# Design review: a minibinder against a chorismate mutase domain-containing protein

The target was a chorismate mutase domain-containing protein from Mycoplasmatota, possibly represented here by a single domain, and the binder was a 91-residue miniprotein.

Target sequence: MQEIAQLRQSIDEIDKELQRLFIARMETVRSIADVKIAHDLSVYDRERELQVIAANLSRIAGSPYADYYKTFLETVMLLSKEYQKSIVRSAL

Starting binder: SNGLTQPQINAKLLAQLATFEADLLESLRYAQGQLRDHQRKLRAAKKAGGKGGKEEADKQSILIAMVKARIALIKAFLADVYRQQAETRAQ

Backbone model:
Amino acid sequence: MQEIAQLRQSIDEIDKELQRLFIARMETVRSIADVKIAHDLSVYDRERELQVIAANLSRIAGSPYADYYKTFLETVMLLSKEYQKSIVRSAL
Amino acid sequence: SNGLTQPQINAKLLAQLATFEADLLESLRYAQGQLRDHQRKLRAAKKAGGKGGKEEADKQSILIAMVKARIALIKAFLADVYRQQAETRAQ
Repeated sequence: MQEIAQLRQSIDEIDKELQRLFIARMETVRSIADVKIAHDLSVYDRERELQVIAANLSRIAGSPYADYYKTFLETVMLLSKEYQKSIVRSAL
Repeated sequence: SNGLTQPQINAKLLAQLATFEADLLESLRYAQGQLRDHQRKLRAAKKAGGKGGKEEADKQSILIAMVKARIALIKAFLADVYRQQAETRAQ
């Protein structure tokens, strides 16, 4: 019982860091979108997106979690693109 | 808004929505391909059997569920693009 409580505390601490990093990532995505809008550039770059995914996966090649992380990263990037779309619409 | 007429703003929005639509459709095709690949691996794992086959089948079942959730999200985002296109064209 105490061992499970300690592991849950560890997860809670990890979740706090994940939350902080996710928010920082979204704020950076916002800033990048603002710069691209100011320069009349497309906020989508499929080729860059695929390069980012490949780079991240190469760092964890062989991990039993690689397939899970790939799907996680792809979903984060999908949500980021939807957020960027809302930023572009608001700028019009 | 920066000196643009409403028709000019609508045209810019429709152009941006077309770009969003194209990207989402490409993302959908990619995710659907991932789903087919995972389904093939699930079938192969079940055919192989044993402890190794069961462990692989369990893994593929989870990955299938995750990809299906992402496909549903993409479809929801496409529906929103179609709604915005219709609203913009009605102006």

The site was mostly helical, running from target Asp67 to Leu92, with Tyr44, Arg46 and Glu49 alongside. Binder helix 1 lay mainly against target Tyr44, Arg46, Lys81 and the stretch from Lys85 to Leu92. Helix 2 followed the target from Asp67 past Glu74 and Leu78 to Arg89.

All structures and binding outcomes below were computed by a prediction model, and none was measured. Each round made one mutation in the working design, the best binder up to that point, and was compared with it.

## Round 1: D23L

D23L was predicted to impair binding. Binder Asp23, on helix 1, had rested against target Tyr44 and formed a salt bridge with Lys81, though it also sat near the like charge of Glu49. The leucine variant could not be placed reliably on the target. Losing the bridge probably cost more than removing the repulsion gained.

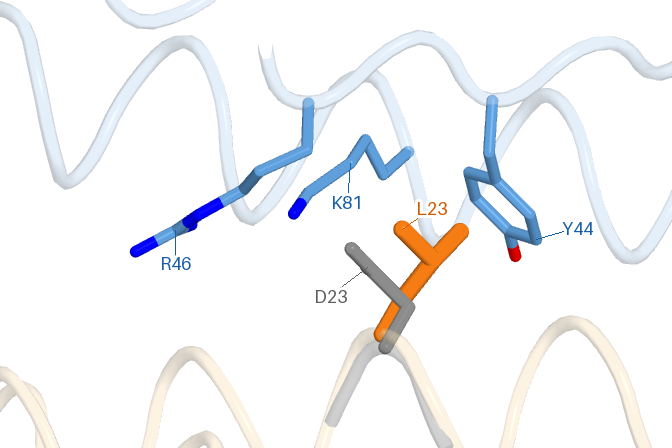
D23L laid onto the earlier design's pose, with the old side chain in gray, the new one in orange and target Tyr44, Arg46 and Lys81 in blue. Dashes in these pictures mark polar contacts in a single prediction; the description keeps to bonds found in a majority of the models.

## Round 2: L73A

L73A left predicted binding about the same, and the starting design stayed in place. Leu73 on binder helix 2 had leaned against target Leu78, whereas the shorter alanine made no consistent contact. Binder Leu13 also lost touch with target Arg89, and binder Phe20 with Tyr44. This piece of hydrophobic packing seemed dispensable on its own.

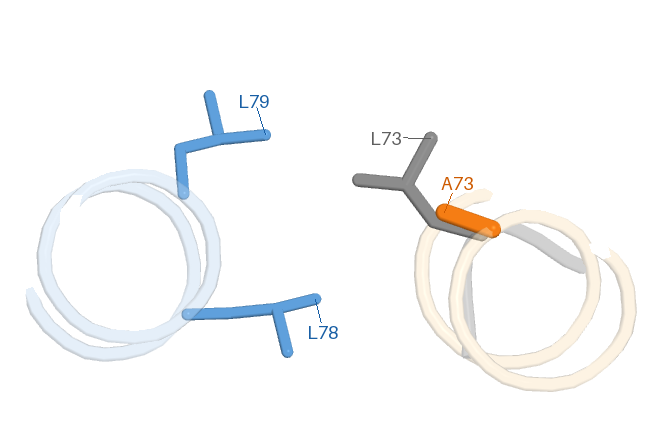
L73A beside target Leu78 and Leu79.

## Round 3: T19V

With T19V, the binder came out level in the prediction. Valine has nearly the shape of threonine but lacks its hydroxyl, and it did not hold the contact that Thr19 on helix 1 had made with target Tyr44. That contact apparently mattered little.

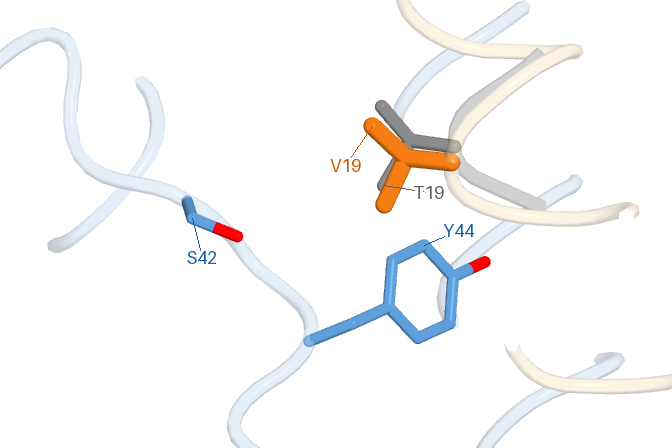
T19V near target Ser42 and Tyr44.

## Round 4: I74T

I74T was neither a better nor a poorer predicted binder. Ile74 on helix 2 had packed against target Leu78, which the smaller, more polar threonine only grazed. Elsewhere, binder Tyr30 gained a hydrogen bond to target Glu74, which may have offset any loss.

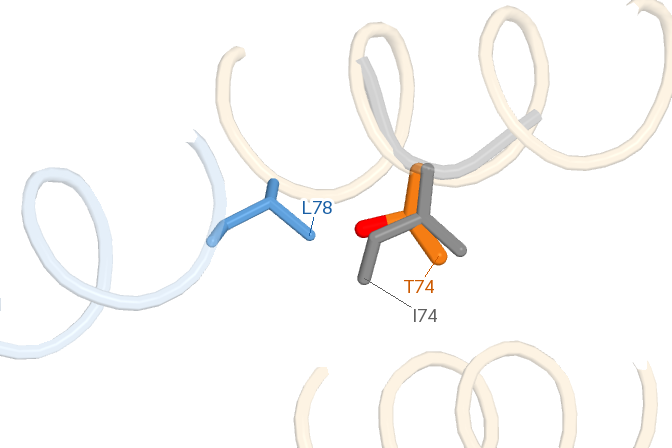
I74T next to target Leu78.

## Round 5: F20R

F20R made binding less likely, by the model. Phe20 on helix 1 had lain against target Tyr44, Lys85 and Val88, and with arginine there the model found no convincing arrangement of the complex. A positive side chain plausibly suited this spot poorly, since target Lys85 and Arg89 were nearby.

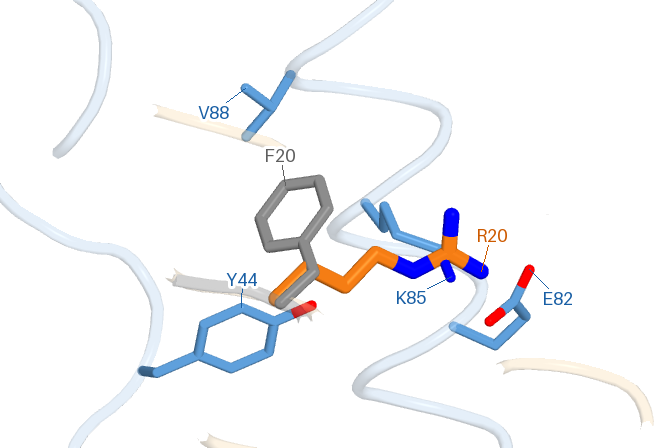
F20R laid onto the earlier design's pose, with target Tyr44, Glu82, Lys85 and Val88.

## Round 6: F77K

F77K had no clear effect on predicted binding. Phe77 on helix 2 had touched target Leu78 and Glu82, and lysine kept only Glu82, whose charge it complements. Binder Asp23 gained a salt bridge to target Lys85 while approaching the like-charged Glu82, and binder Tyr30 bonded to Glu74. Binder Phe20 left Tyr44, and these shifts brought no net gain.

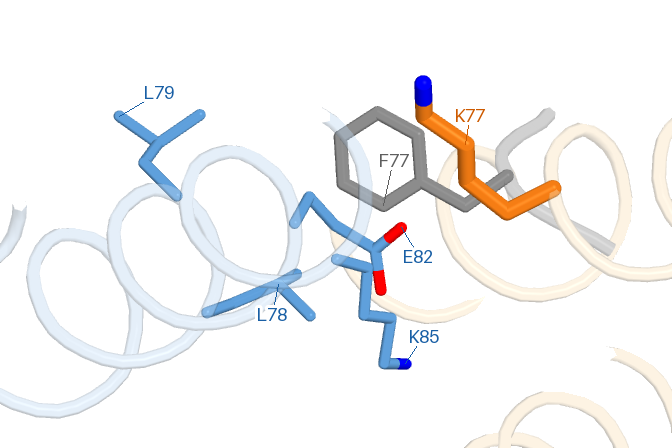
F77K among target Leu78, Leu79, Glu82 and Lys85.

## Round 7: E26L

The prediction for E26L was essentially unchanged. Glu26 on helix 1 had rested against target Arg46 without a salt bridge, and leucine merely brushed that arginine. In this design, the position did not appear to need a negative charge.

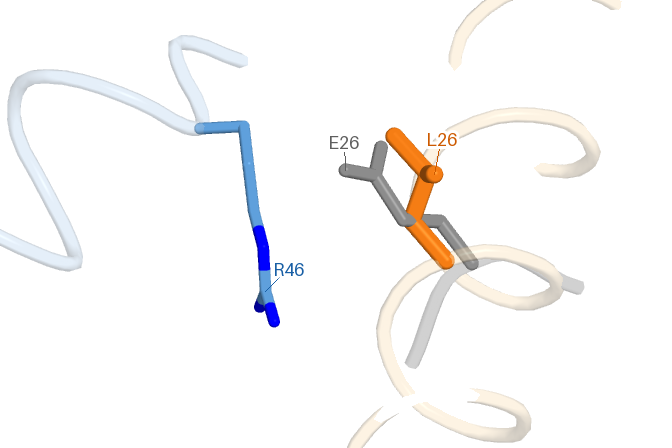
E26L beside target Arg46.

## Round 8: F77L

F77L came out behind in the prediction. The phenylalanine's contacts with target Leu78 and Glu82 gave way to an uncertain binding arrangement. Since lysine had been tolerated, hydrophobicity was evidently not the main requirement. Leucine may have lacked the reach or polarity to sit well by Glu82, but the contacts did not settle this.

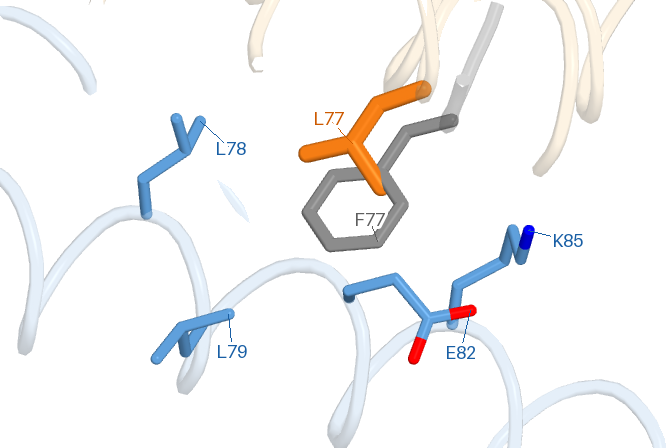
F77L with target Leu78, Leu79, Glu82 and Lys85.

## Round 9: E26Q

E26Q was expected to bind about as well as the working design. Glutamine kept the size of glutamate without its charge and, like leucine, made only glancing contact with target Arg46. Neutral side chains seemed acceptable here, whether polar or not.

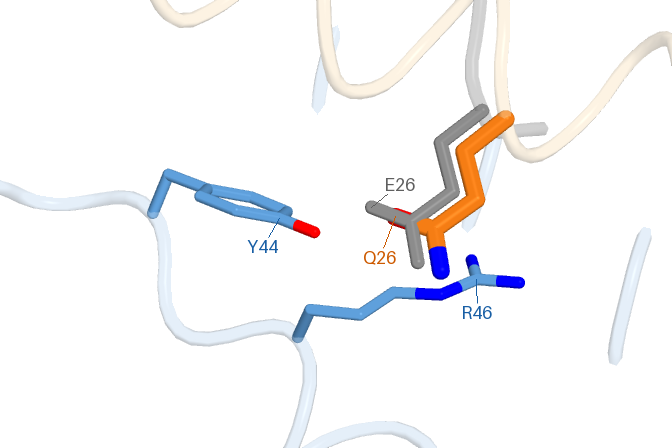
E26Q near target Tyr44 and Arg46.

## Round 10: R70V

R70V was a poorer predicted binder. Arg70 on helix 2 had stretched across target Glu74, Thr75 and Leu78, forming a salt bridge with Glu74. The valine variant had no dependable placement. A short, uncharged side chain could replace neither the reach nor the charge, and either loss may have been responsible.

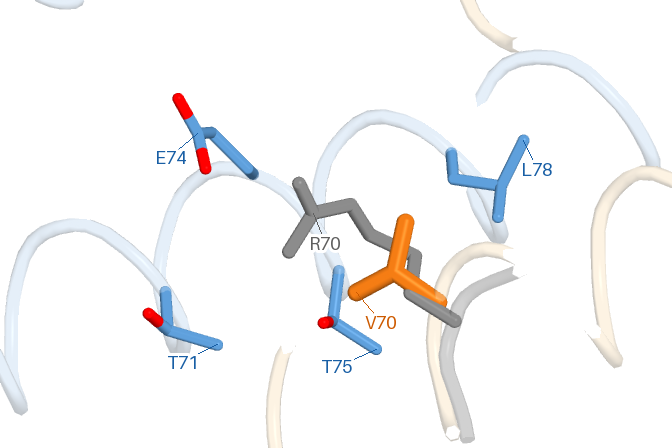
R70V laid onto the earlier design's pose, with target Thr71, Glu74, Thr75 and Leu78.

## Round 11: Q34N

Q34N came out about even with the working design, though with some doubt because its position on the target was uncertain. Gln34 on helix 1 had hydrogen-bonded to target Glu74. Asparagine offers the same amide on a shorter arm, and whether it could keep that bond remained unknown.

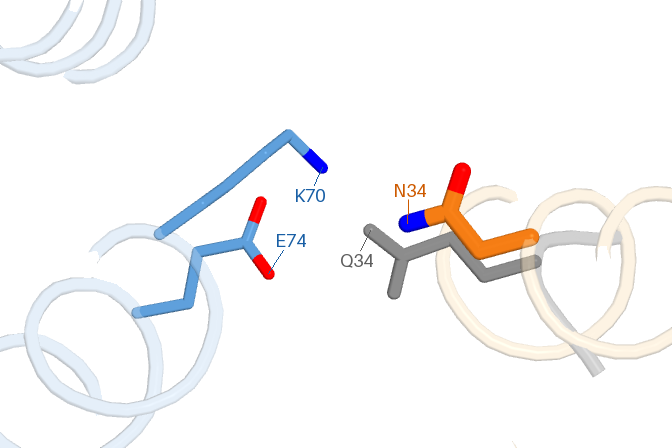
Q34N near target Lys70 and Glu74.

## Round 12: F77H

By the model, F77H was about as likely to bind as the working design. Like lysine, histidine stayed against target Glu82 and let go of Leu78. Binder Asp23 again paired with target Lys85 and neared Glu82, while binder Phe20 lost Tyr44. Both tolerated replacements could donate hydrogen bonds, which may have suited the neighboring glutamate.

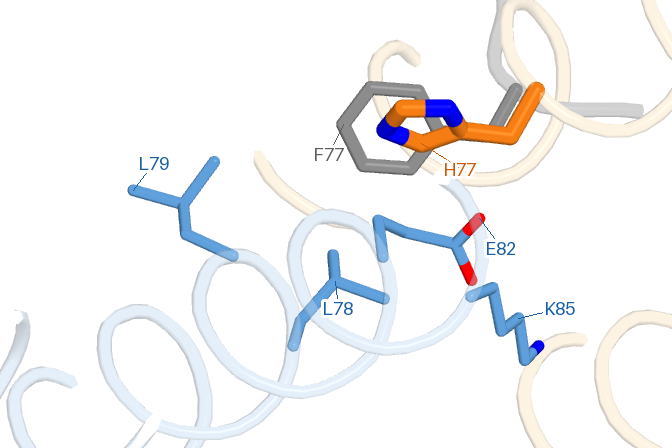
F77H among target Leu78, Leu79, Glu82 and Lys85.

## Round 13: D23K

D23K was expected to be a weaker binder. It put a positive charge where aspartate had paired with target Lys81, and no reliable complex emerged. With both leucine and lysine unfavorable, the simplest reading was that binder position 23 needed its negative charge.

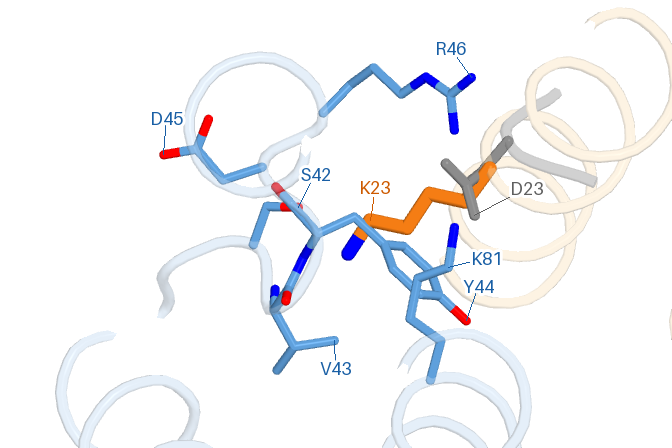
D23K laid onto the earlier design's pose, with target Tyr44, Arg46, Lys81 and neighboring residues.

## Round 14: L13E

L13E made little difference to predicted binding, although an uncertain pose made that result tentative. Leu13 on helix 1 had touched target Arg89 and Leu92. Glutamate could in principle trade hydrophobic packing for a salt bridge with Arg89, but no such bridge could be established. The starting sequence remained the working design.

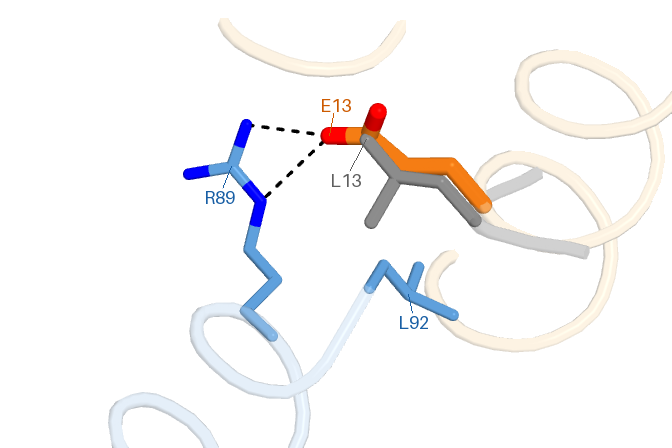
L13E beside target Arg89 and Leu92.

## Round 15: A76G

A76G was predicted to improve binding greatly and became the working design. Neither alanine nor glycine at this helix 2 position held a contact with the target, so the effect was presumably indirect. Binder Asp23 gained a salt bridge with target Lys85 and exchanged Glu49 for Glu82 as its like-charged neighbor. Binder Asp80 moved away from target Glu82, and binder Gln16 lost Val88.

Removing the methyl group may have let the helices settle differently, although glycine usually destabilizes a helix. The contacts did not explain the size of the gain, since similar shifts had accompanied F77K and F77H without benefit.

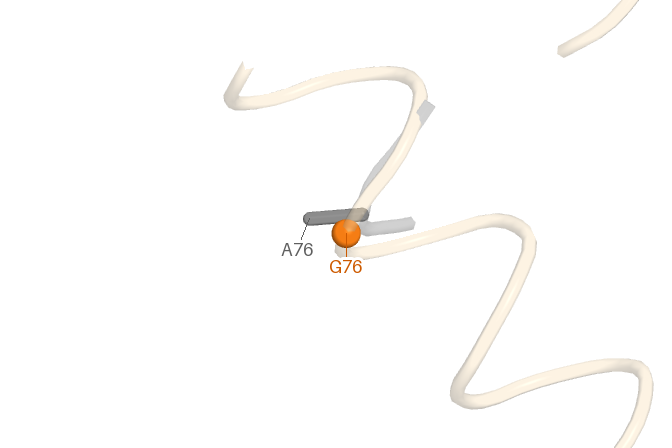
A76G, with no target residue close enough to be drawn.

## Round 16: E26K

E26K fell far behind in the prediction and was dropped. In the working design, which now carried Gly76, Glu26 formed a salt bridge with target Arg46. Lysine made no lasting contact with the target. Neutral replacements had been harmless earlier, so repulsion from Arg46 was a likely cause, though the bridge itself may also have mattered in this newer background.

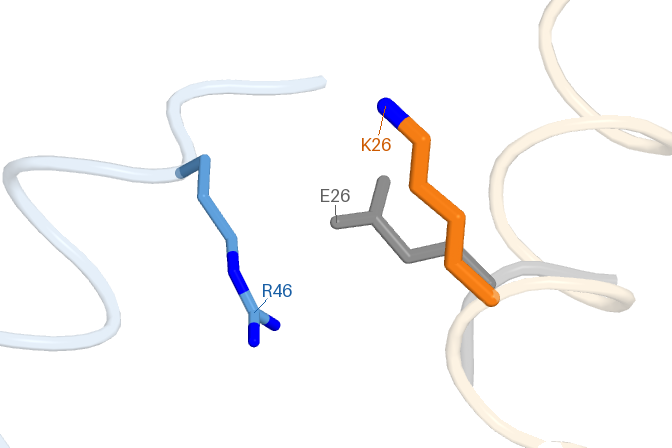
E26K beside target Arg46.

## Round 17: L24Q

L24Q was predicted to impair binding and was not kept. Leu24 on helix 1 had only skimmed target Leu78, Glu82 and Lys85, and glutamine made similarly faint contact with Leu78 and Lys81. Despite some packing gained elsewhere, the salt bridges from binder Asp23 to target Lys85 and from binder Glu26 to Arg46 disappeared. Leucine may have helped position the helix for those pairings.

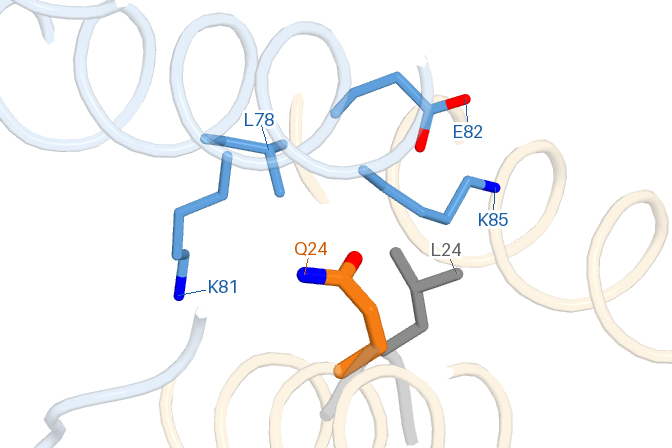
L24Q with target Leu78, Lys81, Glu82 and Lys85.

## Round 18: F20D

F20D was expected to be a much stronger binder and joined A76G in the working design. By this stage Phe20 had been resting only on target Lys85. Aspartate kept that contact, formed a salt bridge with Arg89 and hydrogen-bonded to Tyr44, including through a backbone group. Binder Gln16 regained target Val88 and binder Leu17 reached Arg89, while binder Gln84 lost its hold on that arginine.

Together with the earlier arginine result, this suggested that the basic patch around target Lys85 and Arg89 favored a negative partner over an aromatic or positive one.

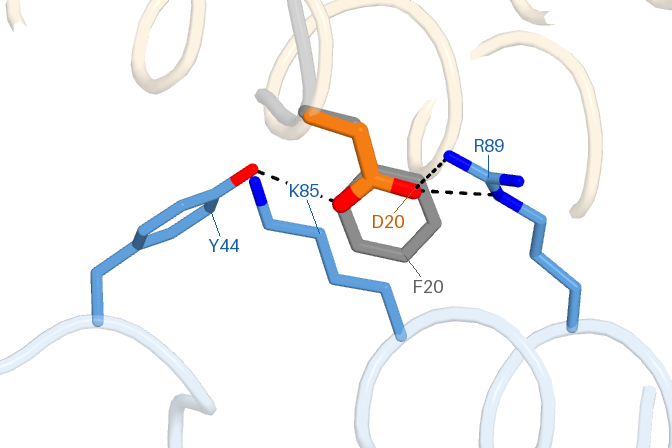
F20D with target Tyr44, Lys85 and Arg89.

## Round 19: Q16E

Q16E left the predicted binding much as it was and was not adopted. At this helix 1 position, glutamate lay against target Val88 and Leu92 just as glutamine had, while binder Asp20 lost some packing against Arg89. The added charge found no salt bridge, consistent with its nonpolar neighbors.

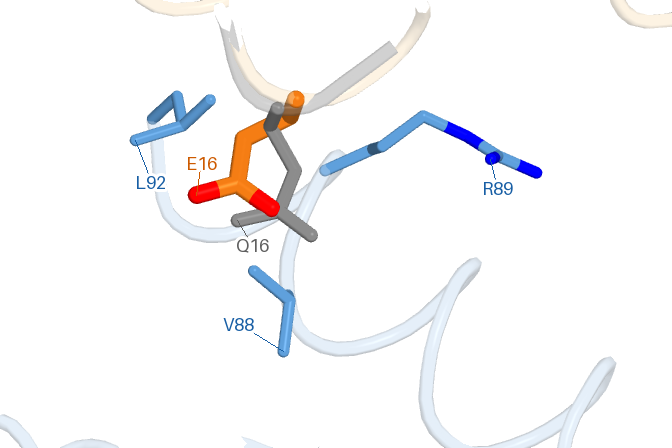
Q16E near target Val88, Arg89 and Leu92.

## The final design

The best design overall was F20D+A76G. It was a far better predicted binder than the start, and its interface was modelled with confidence.

Final binder: SNGLTQPQINAKLLAQLATDEADLLESLRYAQGQLRDHQRKLRAAKKAGGKGGKEEADKQSILIAMVKARIALIKGFLADVYRQQAETRAQ

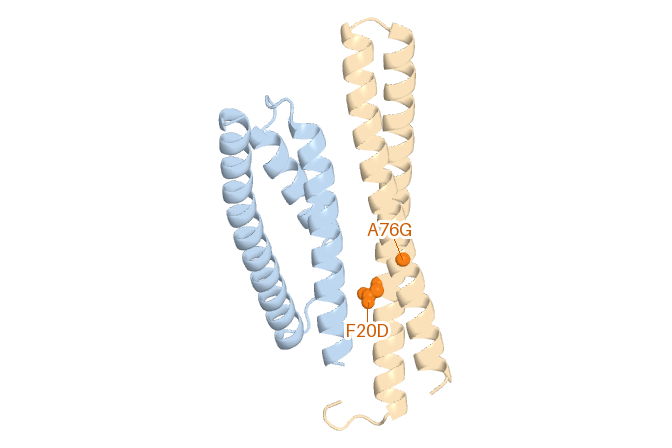
The whole final complex, with the target in pale blue, the binder in pale orange and the changes F20D+A76G as orange spheres.

## What this target wants from a binder

The predictions favored short acidic side chains on helix 1 facing the target's basic patch. Binder Asp20 paired with target Arg89 and hydrogen-bonded to Tyr44, while binder Asp23 bridged Lys81 and Lys85. Binder position 26, opposite target Arg46, accepted glutamate or, in the starting background, a neutral residue. Positive charge at 20, 23 or 26 was disfavored, as was leucine at 23.

On helix 2, the model favored the long, positive Arg70 over valine against target Glu74. Position 77 accepted phenylalanine, lysine or histidine beside target Glu82, but leucine fared worse. Two positions with little or no direct contact also mattered: glycine was preferred to alanine at 76, and leucine to glutamine at 24.

Binder positions 16, 19, 73 and 74 tolerated the single changes tried, and so did 13 and 34, with less certainty. The contacts of binder Lys59, Ile62, Leu63 and Met66 with target Asp67, Tyr68 and Thr71 persisted but went untested. Overall, the predictions favored matching the target's charges and preserving the helix placement that let those pairs form.